User: The target is a CdiI immunity protein domain-containing protein from Streptomyces: MTGRDMSDRDMSDRELIEMVRDRTGMFGLNGSYYPTAMFLTGLDLGTSGRLLDGFREWLLARKGEESSFTWMLLVIEDAFPGTGPRHWASLTESQQQSAVDHLFDLLIAFLVERQPAGR

The starting binder is an antibody Fv: VH: QVQLVQSGAEVKKPGSSVKVSCKASGGTFNSFVISWVRQAPGQGLEYLGYIITRVGFTNYNEKFKGRVTITADKSTSTAYMELSSLRSEDTAVYYCAREIWTSKSGGNSLDVWGQGTMVTVSS VL: DVVMTQSPLSLPVTLGQPASISCRSSQSLEDIRGNNALNWFQQRPGQSPRRLIYKASNRSSGVPDRFSGSGSGTDFTLKISRVEAEDVGVYYCMQDLQGPPTFGQGTKLEIK

In silico complex, binder last:
């Protein structure tokens, strides 16, 4: 079973994000939304913009209407339907943790769709 | 299976630098997080930092105040740890250890260790 | 940094008897998914550390079932149901919830 483990292939973008999610404290992440989003932007820079390429567009397609929001705001809006920027400026610790969890859910879903099953 | 083989023992003067290598074999280097841990003689374990080999992302224990640099060379499947401005207190065995992460099994923190590299700093 | 405190620091044990090592953290090691980021390592004399337990209670591959881990939050225990001669060495707990990872002081297990 383990003789053909995953060590024979490069880590995918999805696996990188899943690892970060599994080990958030090791990366200095404490469940605050914007620091987590900024960290992901830093990883994206380390991949020369590959990691998050298309994510904002994917979020817009999910929303179903045009928006000028950054991907960071689109994620919060998706996490708290029916709310707006005034609410998002004062999220409680619990709400920020929920937004972070939602961010990882959306990002992983996006990465799965970008790299179809079997890869 | 997967092995981490480190470079040989070093004797250094205070104020100099040391660079320890950690070569991975038997696996795919780009799936690793390589961590560095040290152990002074007769003492416990102390974490130095890590590198995510796929992207070159590093994070360091602040205790070392920018004295540690961790790098990786994908073409040779080798990670490096460089410690500068050496002091006698830096005398220790330096280990590399890996974590492999997959979507199936998740993370396996520090599941494979190198044999260790003794670094002696003497005046 | 998260402080990890082990007790006892020295553990003489008669062969075939149980052993228990305690590890306490200065803050909860429970992550958002309910896992406890607590690992146990064994270092035999002259050897590199070997991981025994991860996520508080999961045995690493090849680790005998006489080793078990338990606990949650801030209090964790490593148990050896029947100590064998090969179990001599130093045992470390390590947290990897918050960077940097930090280790306990170690517990030296010796045969009486």

Where does it sit?

Expert: Its heavy CDR-H1 lies along target S7 to D10, while CDR-H2 covers a hydrophobic patch including target M19, M26 and F27. CDR-H3 and the light chain meet the target's charged E15, E18, D22 and R23.

Numbering is sequential along each chain. Binder residues are marked heavy or light, and unmarked residues are the target's. All structures, and all judgments that binding rises, falls or holds, come from computation rather than measurement. Each design is built on and compared with the reference, the best design so far.

User: What does heavy W101→Y do?

Expert: It is expected to enhance affinity, and becomes the reference. In CDR-H3, tyrosine keeps tryptophan's contacts with E15, E18 and M19 and adds a hydrogen bond to D22, while heavy S103 gains one to E18. A ring bearing a hydroxyl plausibly suits this mix of methionine and acids.

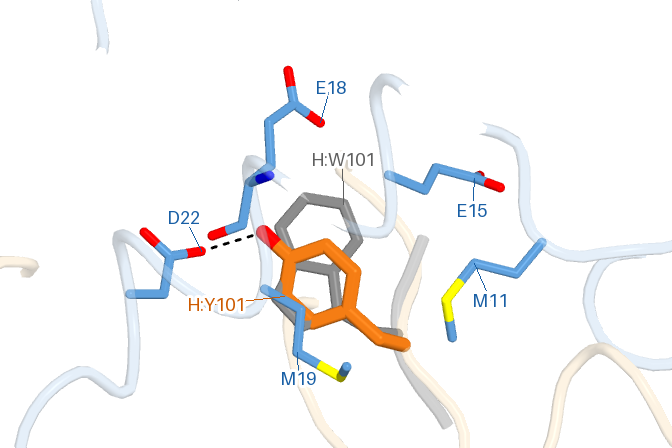
Heavy W101→Y near E15, E18, M19 and D22, with the old side chain gray, the new one orange and target residues blue. Throughout, dashed lines are the polar contacts of just the one model drawn; a bond that most other predictions lack is treated as absent in the text.

User: And heavy T28→D?

Expert: Predicted binding is reduced, so threonine stays. In CDR-H1 it hydrogen-bonds to the backbone of S7, D8 and R9. Aspartate loses those bonds and puts a negative charge beside D10, and both changes probably cost something.

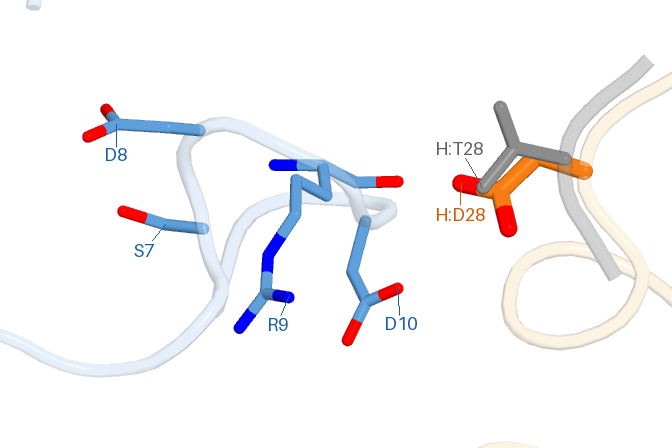
Heavy T28→D beside target S7 to D10.

User: What about heavy Y101→I?

Expert: Predicted binding is about unchanged, and the reference stands. Isoleucine touches only M11 and E15, giving up the D22 bond. The binder also shifts: heavy V33 reaches M26 and F27, while heavy T28 loses bonds to S7 and R9. These gains and losses may cancel.

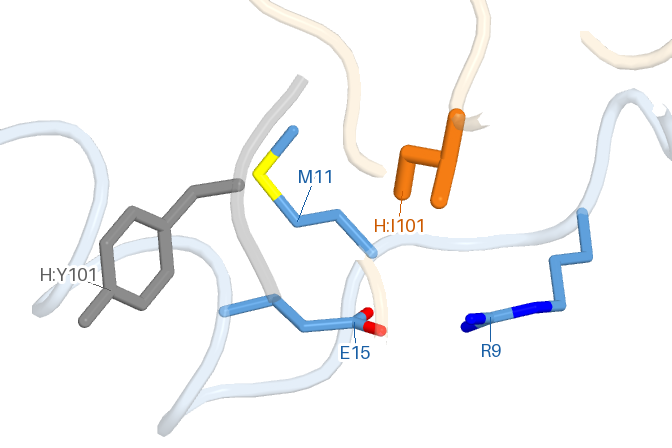
Heavy Y101→I near R9, M11 and E15, with the old binder laid onto the new pose.

User: How does heavy V55→L fare with light I32→Y?

Expert: The predicted loss is large, and neither is kept. Heavy 55, in CDR-H2, trades G46 and T47 for L16. Light 32, in CDR-L1, stays against R21 and gains a hydrogen bond to D22. Meanwhile heavy F57 loses L43, and heavy R54 nears the similarly positive R50. A disturbed CDR-H2 could be responsible, but neither substitution is isolated.

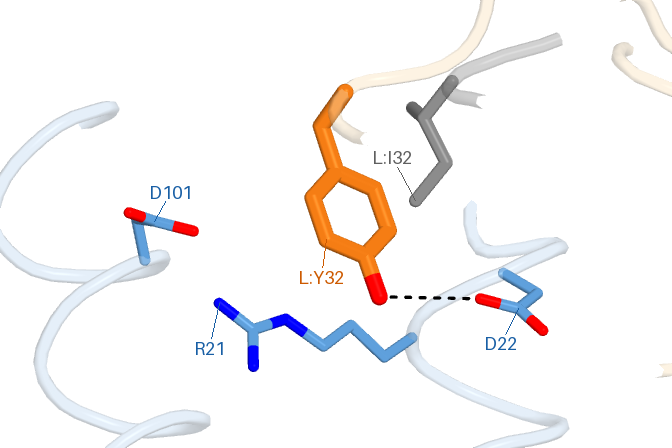
Light I32→Y with target R21, D22 and D101.

User: Heavy Y50→I with light G99→I?

Expert: The modelled interaction stays about level, so the reference remains. In CDR-H2, heavy 50 gives up its F27 contact and its bond to the M26 backbone, which heavy N59 now engages. In CDR-L3, light I99 keeps glycine's backbone bond to G25 and adds contact with M26, perhaps compensating.

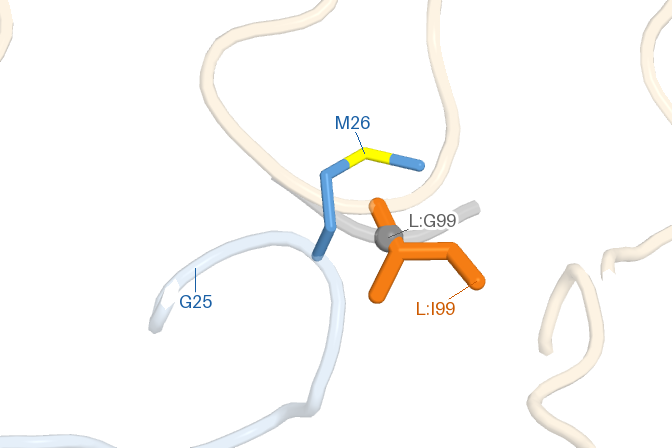
Light G99→I beside G25 and M26.

User: What happens with heavy T28→S?

Expert: The predicted effect is positive, and serine is carried forward. The backbone pairing with S7 survives, but the side chain now hydrogen-bonds to D10 instead of the target backbone. Heavy S31 also meets D10. A smaller hydroxyl side chain may fit this acidic stretch more easily.

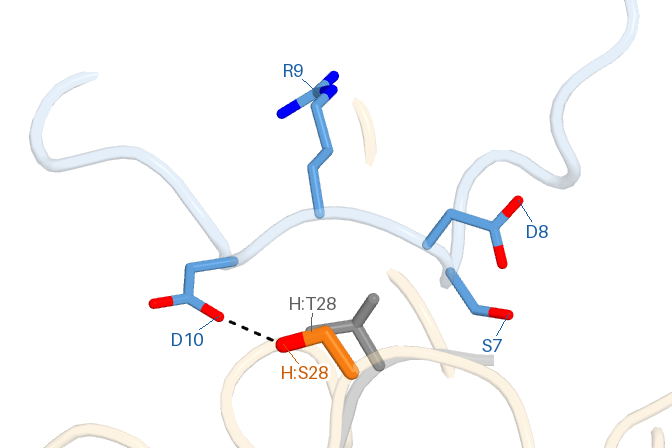
Heavy T28→S alongside S7, D8, R9 and D10.

User: And heavy K104→E with light G99→F?

Expert: Predicted binding is improved, and both join the reference. Light F99 rests against M26 while preserving the G25 backbone bond. In CDR-H3, heavy K104 has no lasting contact, and its replacement sits near the like-charged E15, hardly an obvious benefit. However, heavy S103 gains a bond to E15, and heavy N59 one to M26. The credit cannot be divided.

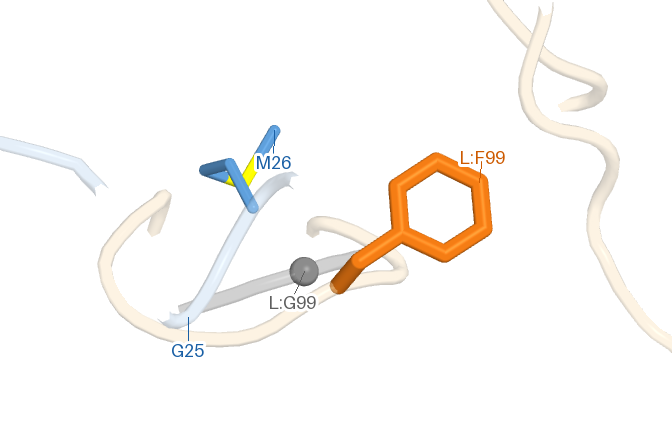
Light G99→F beside G25 and M26.

User: What does light L97→V do?

Expert: No real change in affinity is expected, so leucine stays. Either side chain at this CDR-L3 position only grazes G25 and M26. New contacts elsewhere, heavy F32 with S7 and light D96 with M26, bring no evident benefit.

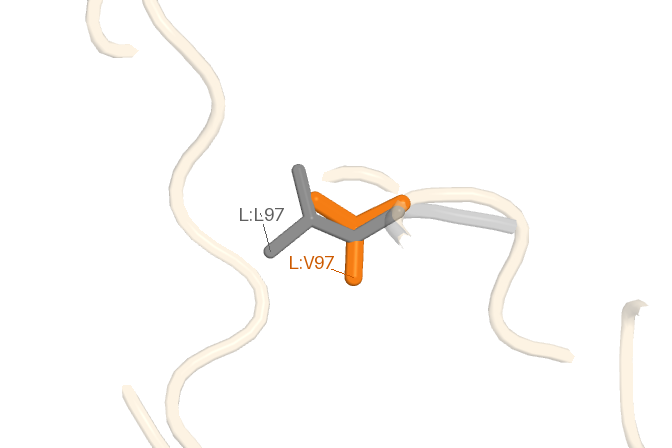
Light L97→V, with no target residue close enough to draw.

User: And light L97→V together with light Q98→Y?

Expert: The predicted effect is neutral, and neither is adopted. Both positions merely brush G25 and M26 before and after, so even a large ring seems to find little to hold.

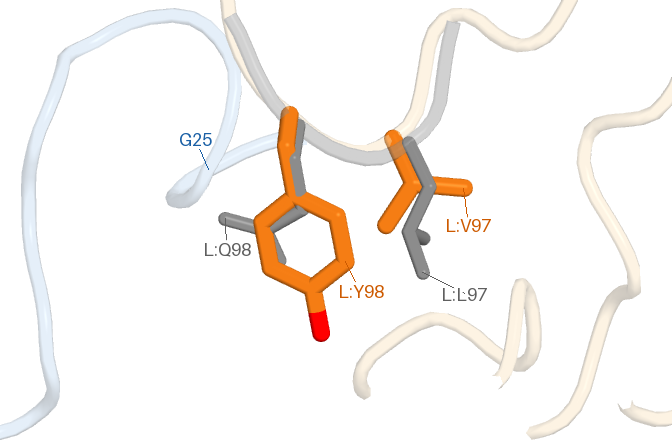
Light L97→V and Q98→Y near target G25.

User: How about heavy S28→W with heavy S31→I?

Expert: The modelled interaction gets weaker, so both serines remain. Tryptophan reaches M6 but forfeits the bonds to S7 and D10, while isoleucine extends from D10 to R9 and M11. CDR-H3 also loses contacts with M6, S7 and E15. The combined bulk in CDR-H1 may unseat that neighbouring loop.

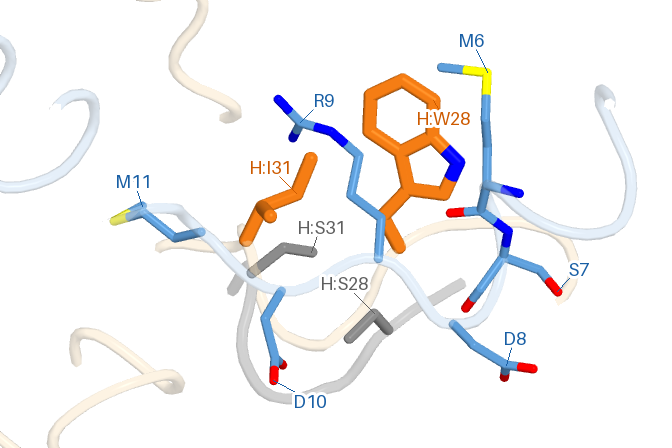
Heavy S28→W and S31→I along target M6 to M11.

User: Heavy R54→Y with heavy G107→S?

Expert: This is a predicted gain and the new reference. In CDR-H2, arginine bonds to the M11 backbone and forms a salt bridge with D13. Tyrosine instead lies across M11, S12, D13 and L16, hydrogen-bonding to both the backbone and side chain of D13. Heavy V55 also reaches L16. In CDR-H3, serine hydrogen-bonds to R23, where glycine has no stable contact. Either substitution, or both, could be helping.

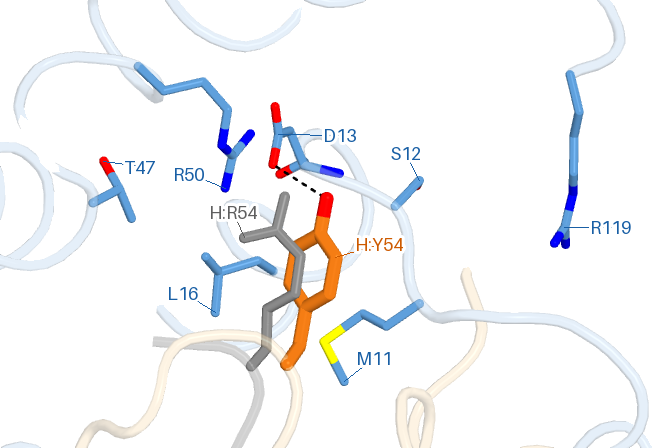
Heavy R54→Y near target M11, S12, D13 and L16.

User: What about light I32→P?

Expert: Predicted binding hardly moves, and isoleucine is retained. It only skims R21 in this reference, so proline's lack of steady contact probably sacrifices little.

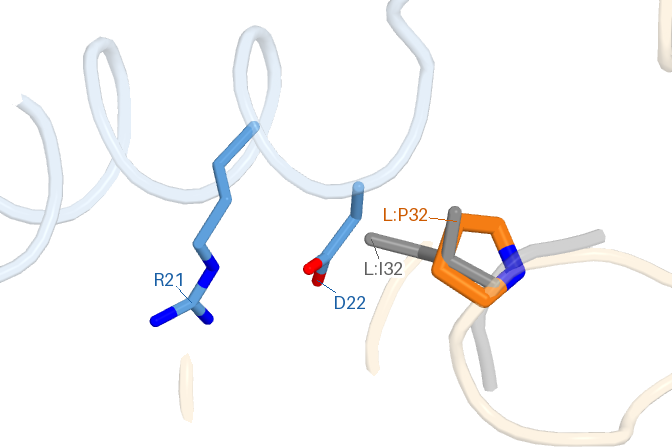
Light I32→P near R21 and D22.

User: And heavy Y101→N with light R33→T?

Expert: The pair is expected to reduce affinity and is dropped. Asparagine keeps only M19, losing E15, E18 and D22, and heavy S103 loses its E18 bond. In CDR-L1, threonine removes arginine's salt bridge with D22. Releasing these acids from both chains probably explains the result, though each substitution's share is unknown.

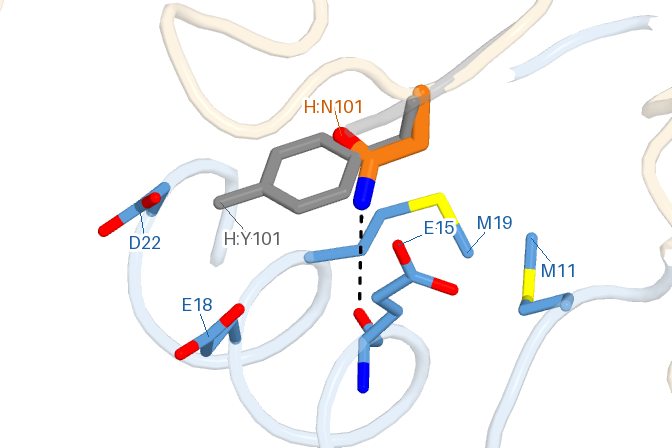
Heavy Y101→N near E15, E18, M19 and D22.

User: How does heavy N30→K do with light I32→H?

Expert: Modelled affinity is much the same, leaving the reference in place. In CDR-H1, lysine keeps the D10 contact and adds a backbone bond to M11. Histidine swaps a glancing contact with R21 for packing against D22. The contacts don't explain why these additions fail to help.

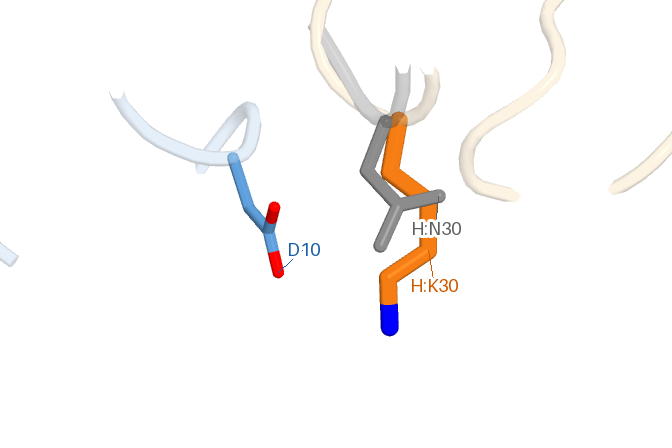
Heavy N30→K beside target D10.

User: Heavy Y50→H with heavy Y54→V?

Expert: The predicted effect is negative, so both tyrosines stay. Histidine loses the M26 backbone bond and scarcely reaches that residue. Valine loses the D13 bonds and just grazes M11, while heavy V55 leaves L16. New bonds from heavy N30 to D10 and M11 apparently cannot make up for this.

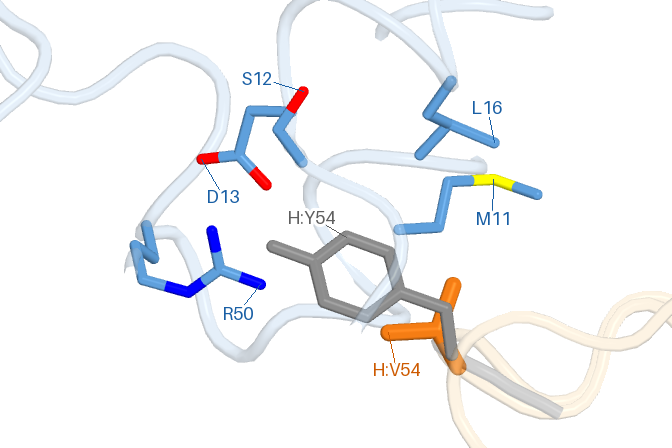
Heavy Y54→V near M11, S12, D13 and L16.

User: And light I32→L with light R33→L?

Expert: Predicted binding is essentially unchanged, and neither is kept. Light 32 loses its faint contact with R21. Light L33 still lies against D22 but cannot form a salt bridge, suggesting that this bridge is dispensable here.

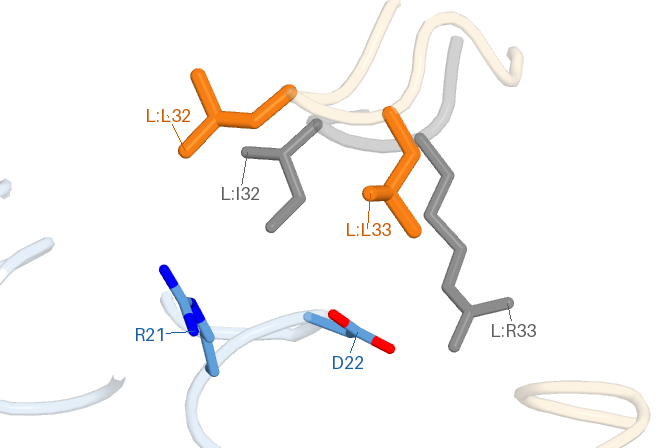
Light I32→L and R33→L near target R21 and D22.

User: Which design is best overall?

Expert: The one carrying heavy T28→S, R54→Y, W101→Y, K104→E and G107→S, plus light G99→F. Its predicted binding is far better than the start's, and its interface is modelled with confidence.

Its sequence is: VH: QVQLVQSGAEVKKPGSSVKVSCKASGGSFNSFVISWVRQAPGQGLEYLGYIITYVGFTNYNEKFKGRVTITADKSTSTAYMELSSLRSEDTAVYYCAREIYTSESGSNSLDVWGQGTMVTVSS VL: DVVMTQSPLSLPVTLGQPASISCRSSQSLEDIRGNNALNWFQQRPGQSPRRLIYKASNRSSGVPDRFSGSGSGTDFTLKISRVEAEDVGVYYCMQDLQFPPTFGQGTKLEIK

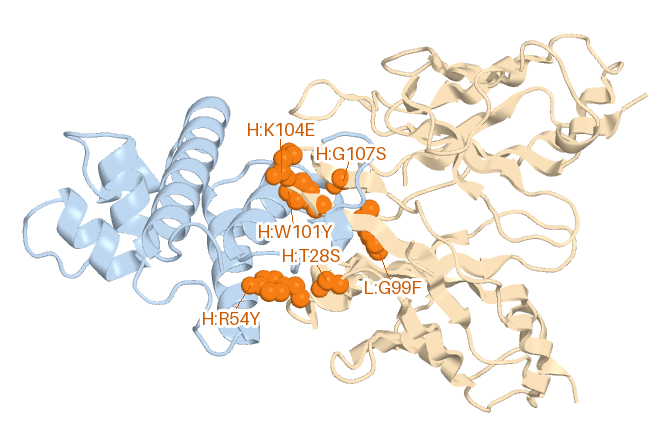
The final complex, with the target pale blue, the binder pale orange and side chains differing from the start as orange spheres.

User: What does this target want from a binder?

Expert: The predictions favor side chains that combine packing with hydrogen bonds to the target's acids: tyrosine at heavy 101 for D22, tyrosine at heavy 54 for D13, and a small serine at heavy 28 for D10. Hydrophobic heavy I52 and F57 cover the patch around target F27, with heavy Y50 and light F99 on M26. Acidic heavy E99 and light D96 hold R23, joined by heavy S107, and heavy E104 pairs with R9 in the final model. The choices at heavy 54, 104 and 107 and light 99 are supported only in pairs.

The predictions disfavor an acid at heavy 28, combined bulk at heavy 28 and 31, shrinking heavy 50 and 54 together, and shrinking heavy 101 along with light 33. Heavy L55 with light Y32 is especially unfavorable. The other substitutions tried at light 32, and those at light 97 and 98, are tolerated but offer no predicted gain.